# Antibody changes against a small-conductance mechanosensitive channel

The starting design is an antibody Fv set against a small-conductance mechanosensitive channel from Pseudomonadota, possibly one domain of it. Every structure and binding outcome here is a computed prediction, not an assay result.

Target: MVIPNRKIVGEILHNYGPIRQLNIVVEVAYGTDINVTLGLIAEILHASSRVLQNPAPVCGVSRLAESGIAISITPWVNVPDYVAAVNEVNKTILERFSAHGIVIPVPQREVKMLG

Starting design: VH: QVQLQQSGAELVKPGASVKLSCKASGYTFTDHKMYWVKQRPGQGLEWIGEINPDNSQTNFNEKFKSKATLTVDKSSSTAYMQLSSLTSEDSAVYYCTRDLVSEYWGQGTLVTVSA VL: DIQMTQSPASLSVSVGETVTITCRASENIYAALAWYQQKQGKSPQLLVYAAVFLADGVPSRFSGSGSGTQYSLKINSLQSEDFGSYYCQHYLHLPLTFGGGTKLEIK

Folding the sequences together gives this model.
């Protein structure tokens, strides 16, 4: 009788999982120095004890949105660290962007008064 | 107050091993990666490797992968670097630093390899 | 690996002068760059991170600039305590590498 490797591995793996990639997106205001912003994000990712350096973390501009520039931040973590890593990276981004004057934009509208 | 206190100078023979220590205080040891840097007289700075104190994961500069071993002792908040098969090329000051962007440095440990 | 080429290797200047040290990366490092000062017999000290931000306690006469592959550290109105060695370092990805250093000496 042959037990399928996929079933046994699957049941064990969701309790002892491999690495997993985060999917964090942050918007910054138009006019932001993107190279400085990407450097700051790189610092945040490399300083986090939960973020793996191999595979190397990846971040970059993913979209030019209506109110800002979307930056995609996709580092790797061990699966048990996933929720803690998402929480800590988001919190650190907010703190570090605020301390360095990087603006996360609010929705912007142009209003014309009819007269 | 964050401090990194390194062990004292070492005078060692070629072919021997030496184990350097870096005792951390003033912060939660497991929240920050520890980095090791070599400085030979007149030769600038070289990154040796990093260790995550929470899980003992390491990454090395390939140049030092067979030379250096990095470990930690969580209970004493101490990081260690062992250098093996010492040659005159290993005579240097060795620093520990906290985090990727190295705001906090140990005072350095001079290793002298002499017949 | 990303190579960091730092210039000049040494510089002899007087107190009160303005100094610029440059650092070139072999590829775009997206401002993931730090500058360190090392005084004789001391550990390196962080001056600038993310190419442009001063570390806590660093005098405003220091400034960092640059983008892509070209970066600079500027010291306005040099003081006697500023003499020593200066190193750039990228931290975009592993392995981390340093520039060869710039020794700043009294003229």
């Amino acid at each position: 009788m042959v037990i399928p490797n996929r079933k046994i591995v699957g049941e064990i793996l969701h309790n002892y999982g491999p690495i997993r990639q985060l999917n964090i997106v942050v918007e910054v205001a138009y006019g932001t120095d993107i190279n400085v912003t990407l450097g700051l994000i790189a610092e945040i990712l490399h300083a986090s004890s939960r973020v793996l350096q191999n595979p190397a973390p990846v971040c970059g501009v993913s979209r030019l949105a209506e109110s800002g520039i979307a930056i995609s931040i996709t580092p790797w973590v061990n699966v048990p660290d996933y929720v803690a890593a998402v929480n800590e990276v988001n919190k650190t981004i907010l703190e570090r962007f605020s301390a360095h004057g990087i603006v996360i934009p609010v929705p912007q509208r142009e209003v014309k008064m009819l007269g | 107050q964050v401090q990194l206190q390194q062990s004292g100078a070492e005078l060692v023979k070629p072919g021997a091993s030496v184990k350097l220590s870096c005792k951390a205080s003033g912060y939660t040891f497991t929240d920050h990666k520890m980095y090791w840097v070599k400085q030979r007289p007149g030769q600038g700075l070289e990154w040796i490797g990093e260790i995550n104190p929470d899980n003992s994961q390491t990454n090395f500069n390939e140049k030092f992968k067979s030379k250096a071993t990095l470990t930690v002792d969580k209970s004493s908040s101490t990081a260690y670097m062992q250098l093996s098969s010492l040659t005159s090329e290993d005579s240097a000051v060795y620093y520990c630093t906290r985090d990727l962007v190295s705001e906090y440095w140990g005072q350095g440990t001079l290793v002298t390899v002499s017949a | 690996d990303i190579q960091m080429t730092q210039s000049p290797a040494s510089l002899s200047v007087s107190v009160g002068e303005t100094v610029t040290i440059t650092c070139r990366a072999s590829e775009n490092i997206y401002a993931a760059l730090a500058w360190y000062q090392q005084k004789q017999g001391k550990s390196p000290q962080l001056l600038v991170y993310a190419a442009v931000f001063l570390a806590d306690g660093v005098p405003s006469r220091f400034s960092g600039s640059g983008s892509g592959t070209q970066y600079s550290l500027k010291i306005n109105s040099l003081q006697s305590e500023d003499f020593g060695s200066y190193y750039c370092q990228h931290y975009l990805h592993l392995p981390l590498t340093f520039g060869g250093g710039t020794k700043l000496e009294i003229k």

Numbering runs sequentially along each chain. HC and LC mark the antibody's heavy and light chains; unprefixed residues in the explanations belong to the target.

The light chain lies along a target helix: LC Tyr30 meets Leu38 and Gly39, LC Tyr91 meets Glu43, and LC Phe53 bridges Val36 and, on another helix, His100. HC Leu100 rests against His46, while HC Lys33 and HC Asn52 hydrogen-bond to the following loop's backbone.

## HC Lys33Ser and LC Leu92Phe

Problem: What follows from shortening a CDR-H1 residue and enlarging one in CDR-L3?

Solution: The pair is predicted to diminish binding. HC Lys33 touched Ser49 and bonded to Val51's backbone, and LC Leu92's backbone bonded to His46. No reliable pose remains. Serine may lack the reach, but either change could be responsible.

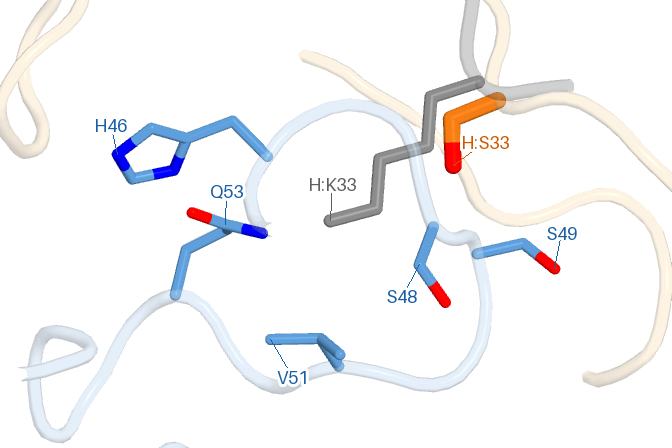
HC Lys33Ser near target Ser49 and Val51, with the old side chain gray, the new orange and the target blue. Dashes in these pictures mark polar contacts in a single prediction; the text follows the consensus of the predictions, so the two can differ.

## LC Tyr49Lys and LC Leu94His

Problem: How do these framework and CDR-L3 changes fare?

Solution: Predicted affinity is lower. LC Tyr49 offered His100 both packing and a hydrogen bond, and LC Leu94 leaned on Gln53. The new design cannot be placed confidently, perhaps because both replacements sacrifice nonpolar surface.

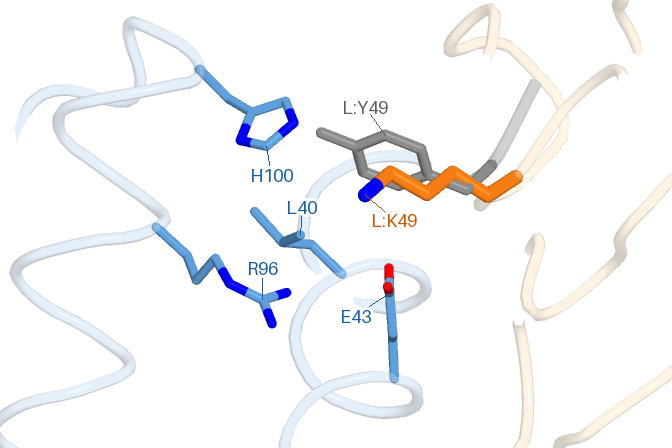
LC Tyr49Lys with target Leu40, Glu43, Arg96 and His100.

## LC Ala32Val

Problem: What does a branched side chain do here in CDR-L1?

Solution: It is expected to hurt. Alanine only grazed Gly39 and Ala42, yet valine leaves the pose uncertain, suggesting little spare room against the helix.

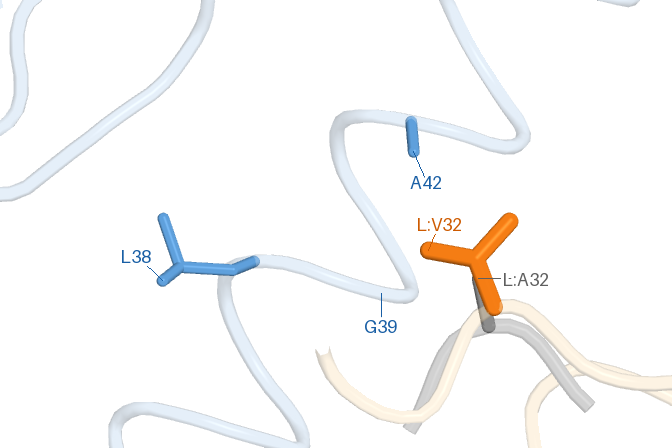
LC Ala32Val with target Leu38, Gly39 and Ala42.

## HC Lys33Arg and LC Tyr30Trp

Problem: What happens with larger residues in CDR-H1 and CDR-L1?

Solution: They are predicted to boost binding greatly, and this becomes the working design. HC Arg33 keeps the Val51 bond, adds backbone partners at His46, Ser48 and Ser49, and packs against Gln53. Its guanidinium group plausibly suits a loop's carbonyls. LC Trp30 preserves tyrosine's contacts, while LC Ala50 gains Leu40 and LC Tyr91 gains Ala42 and His46. Neither change is tested alone.

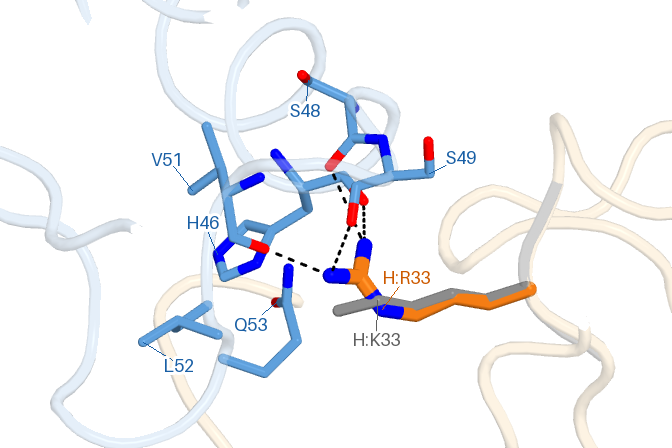
HC Lys33Arg with target His46, Ser48, Ser49, Val51 and Gln53, the old binder overlaid on the new pose.

## HC Arg33Pro and HC Thr58Leu

Problem: How do proline in CDR-H1 and leucine in CDR-H2 compare?

Solution: They are expected to hurt. Proline sits against Ala47, Ser48 and Ser49 but cannot donate arginine's hydrogen bonds, the likely cost. HC position 58 makes no lasting contact either way.

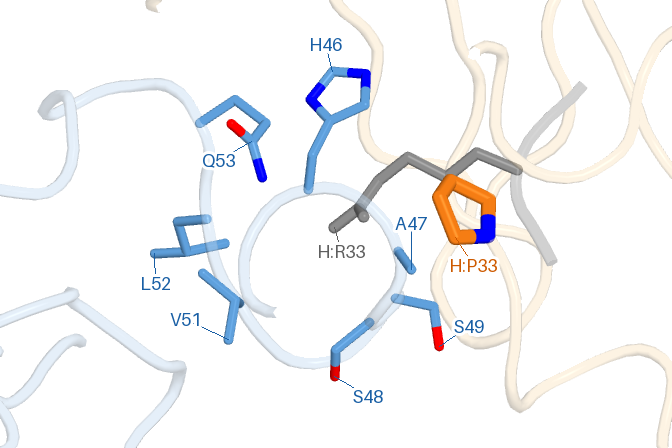
HC Arg33Pro with target His46, Ala47, Ser48, Ser49 and Val51.

## HC Glu50Leu and LC His93Leu

Problem: What comes of leucines in CDR-H2 and CDR-L3?

Solution: Predicted affinity is much lower, with no dependable pose. HC Glu50 only brushed Gln53, and LC His93 skimmed His46 and Ala56. Such light contacts do not explain the drop.

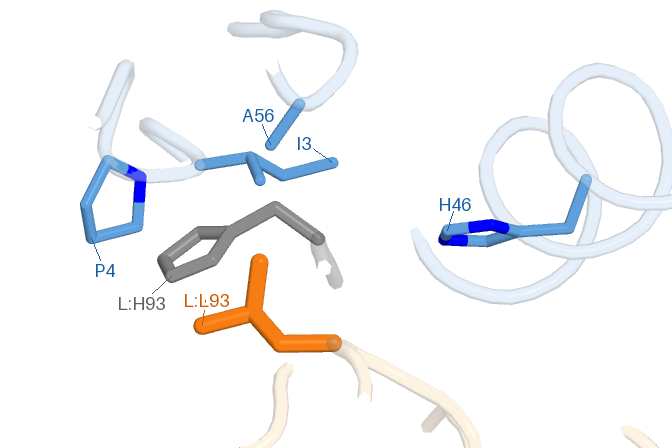
LC His93Leu with target Ile3, Pro4, His46 and Ala56.

## HC Arg33Lys and HC Glu50Leu

Problem: What if that CDR-H2 leucine accompanies a return to lysine?

Solution: This is predicted to diminish binding sharply. Arginine's loop bonds and glutamate's glancing contact give way to an uncertain pose. Both designs containing HC Leu50 fare badly, which casts suspicion on it without isolating it.

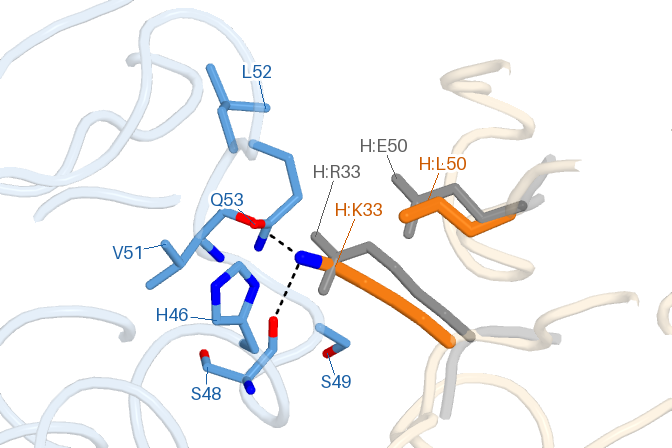
HC Arg33Lys and HC Glu50Leu with target His46, Ser49, Val51 and Gln53.

## HC Thr30Ser and LC Ala31Phe

Problem: What is the effect of trimming CDR-H1 and adding a ring to CDR-L1?

Solution: Predicted affinity is lower. HC position 30 still just grazes Ser49. LC Phe31 presses on Asn35 and Val36, which alanine only brushed, and LC Phe53 gains Leu40. The added packing leaves the decline unexplained.

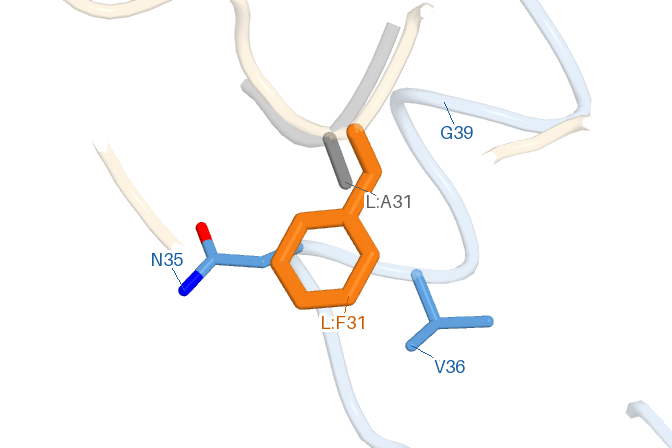
LC Ala31Phe with target Asn35, Val36 and Gly39.

## HC Arg33Met and LC Phe53Thr

Problem: How do methionine in CDR-H1 and threonine in CDR-L2 perform?

Solution: They are expected to hurt badly, leaving no trustworthy pose. Methionine cannot reproduce arginine's loop bonds, and threonine is probably too small to span Val36 and His100 as phenylalanine did.

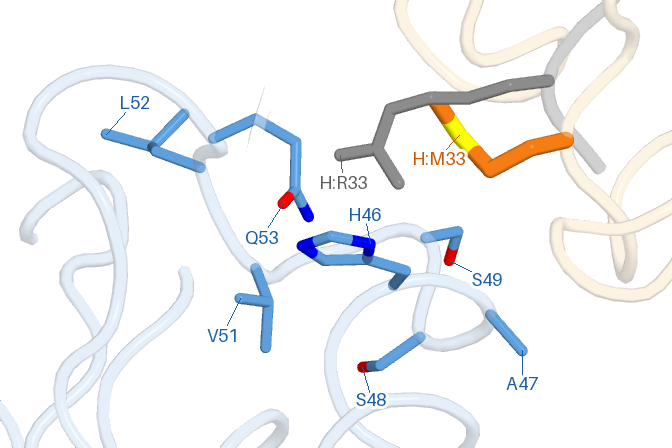
HC Arg33Met with target His46, Ser48, Ser49, Val51 and Gln53.

## LC Trp30Thr and LC Tyr49Gln

Problem: What happens when polar residues replace these aromatics?

Solution: Predicted affinity is far lower, and the placement is unreliable. The rings covered Leu38 and His100 respectively, surfaces that threonine and glutamine presumably cover poorly.

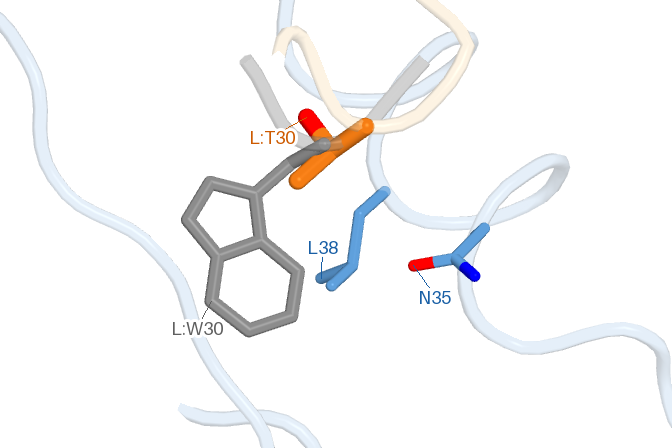
LC Trp30Thr with target Asn35 and Leu38.

## HC Asn52Asp and HC Leu100Tyr

Problem: What do an acid in CDR-H2 and a ring in CDR-H3 bring?

Solution: They are predicted to diminish binding greatly, and no clear pose emerges. Aspartate lacks the amide donor that probably served Ser49's backbone, and tyrosine may crowd His46, where leucine fitted.

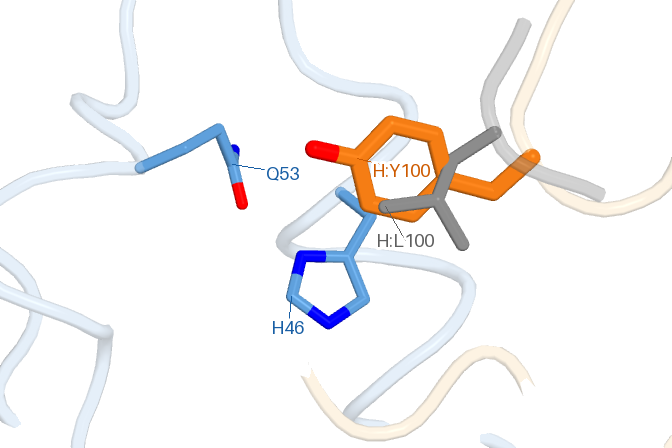
HC Leu100Tyr with target His46 and Gln53.

## LC His93Tyr

Problem: How does tyrosine fare at this CDR-L3 position?

Solution: It is expected to help and joins the working design. Histidine lightly touched His46 and Ala56, whereas tyrosine skims only Ala56, so the contacts offer no clear reason.

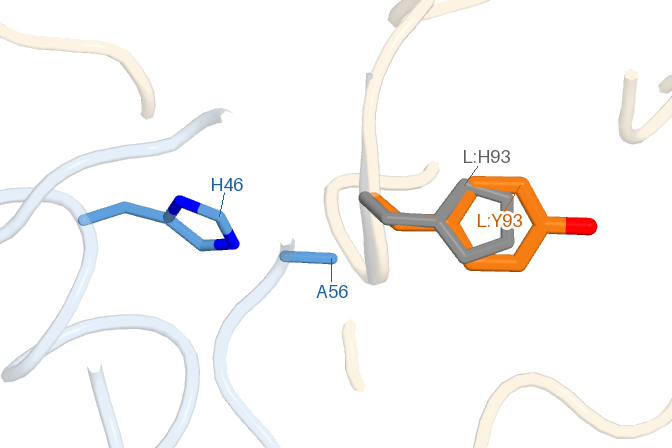
LC His93Tyr with target His46 and Ala56.

## HC Arg33Lys and HC Asp54Glu

Problem: What follows from these charge-preserving swaps in CDR-H1 and CDR-H2?

Solution: Predicted affinity is much lower. Lysine merely rests on Ser49, without arginine's backbone bonds. LC Ala50 loses Gly39 and Leu40, and LC Tyr91 loses its Gly39 bond. HC position 54 has no steady contact before or after, pointing toward arginine's hydrogen bonding mattering beyond its charge.

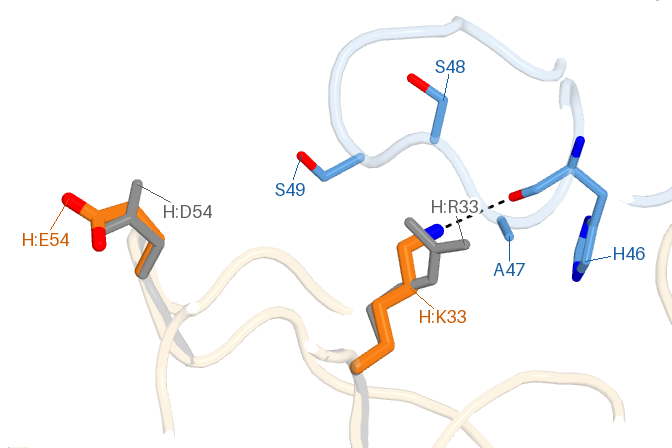
HC Arg33Lys and HC Asp54Glu with target His46, Ala47, Ser48 and Ser49, the old binder overlaid on the new pose.

## HC Asn59Thr and LC Leu92Gln

Problem: How do these CDR-H2 and CDR-L3 changes compare?

Solution: They are expected to hurt severely, leaving the pose unresolved. HC Asn59 only brushed Gln53 and Asn54. LC Leu92 bonded to His46 through its backbone, which glutamine shares, so any effect there may be indirect, through loop shape.

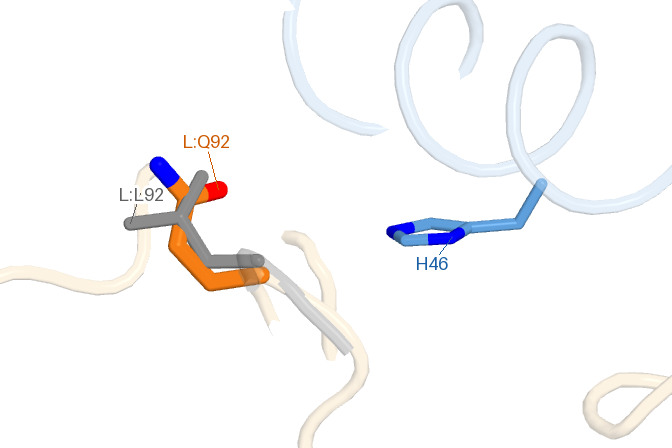
LC Leu92Gln with target His46.

## LC Trp30Phe and LC Leu96Gly

Problem: What results from smaller residues in CDR-L1 and CDR-L3?

Solution: The pair is predicted to boost binding and enters the working design. Phenylalanine keeps the Leu38 packing and the backbone bond to Gly39. LC position 96 has no steady target contact either way. HC Asp99 now meets Ala47 and LC Tyr49 meets Leu40, perhaps reflecting closer seating that either change could allow.

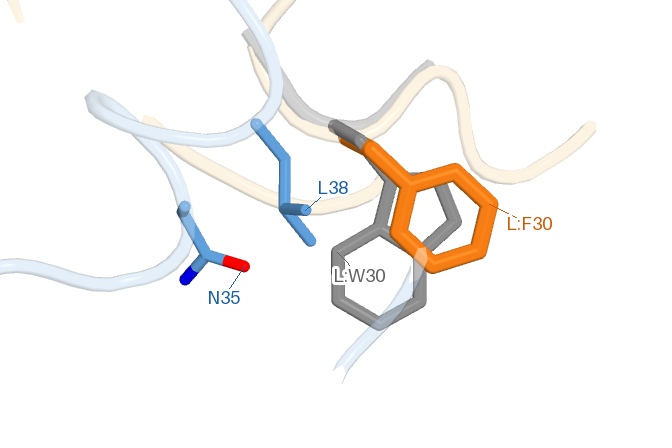
LC Trp30Phe with target Asn35 and Leu38.

## LC Phe53His

Problem: What does a more polar ring do in CDR-L2?

Solution: It is predicted to diminish binding markedly. Histidine still touches Val36 and His100, but LC Tyr49 loses Leu40. This largely hydrophobic patch seems to prefer a nonpolar ring.

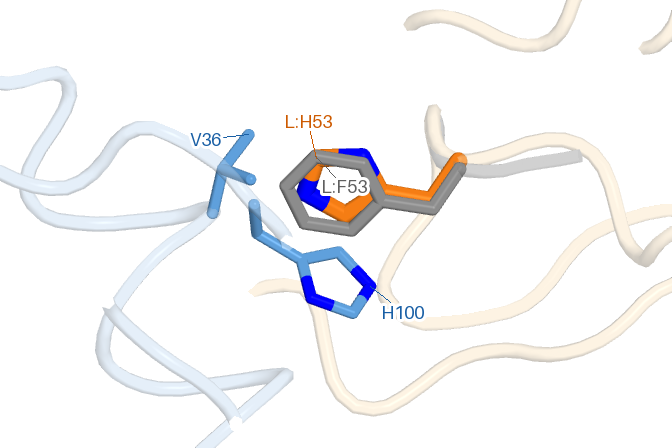
LC Phe53His with target Val36 and His100.

## The resulting design

The best design carries HC Lys33Arg, LC Tyr30Phe, LC His93Tyr and LC Leu96Gly. Its interface is confidently modelled, and its predicted affinity is far higher than the starting design's.

Final design: VH: QVQLQQSGAELVKPGASVKLSCKASGYTFTDHRMYWVKQRPGQGLEWIGEINPDNSQTNFNEKFKSKATLTVDKSSSTAYMQLSSLTSEDSAVYYCTRDLVSEYWGQGTLVTVSA VL: DIQMTQSPASLSVSVGETVTITCRASENIFAALAWYQQKQGKSPQLLVYAAVFLADGVPSRFSGSGSGTQYSLKINSLQSEDFGSYYCQHYLYLPGTFGGGTKLEIK

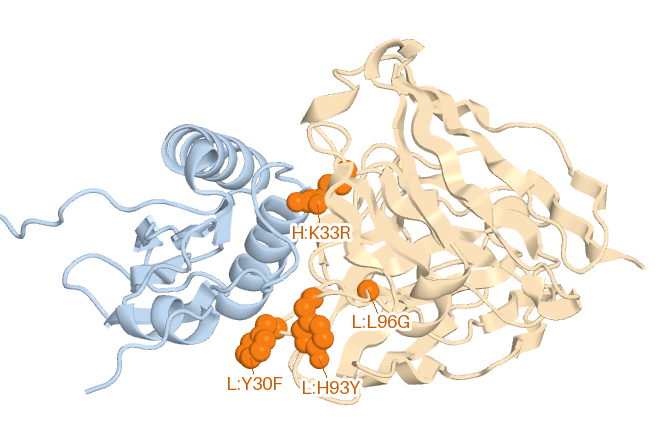
The final complex, with the target pale blue, the binder pale orange and changed side chains as orange spheres.

## What the target wants

At the target loop, the predictions favor hydrogen-bond donors: HC Arg33 for the Ser49 and Val51 backbone, supported by HC Asn52. Along the helices they favor aromatics, with LC Phe30 on Leu38, LC Tyr49 on Leu40 and His100, LC Phe53 on Val36 and His100, and LC Tyr91 beside Ala42 and Glu43. The best design also keeps HC Leu100 and LC Leu92 at His46, and benefits from LC Tyr93 for unclear reasons.

The predictions argue most directly against valine at LC position 32 and histidine at LC position 53. Paired changes also caution against replacing HC Arg33 or HC Glu50, enlarging LC Ala31, or removing the rings at LC positions 30 and 49.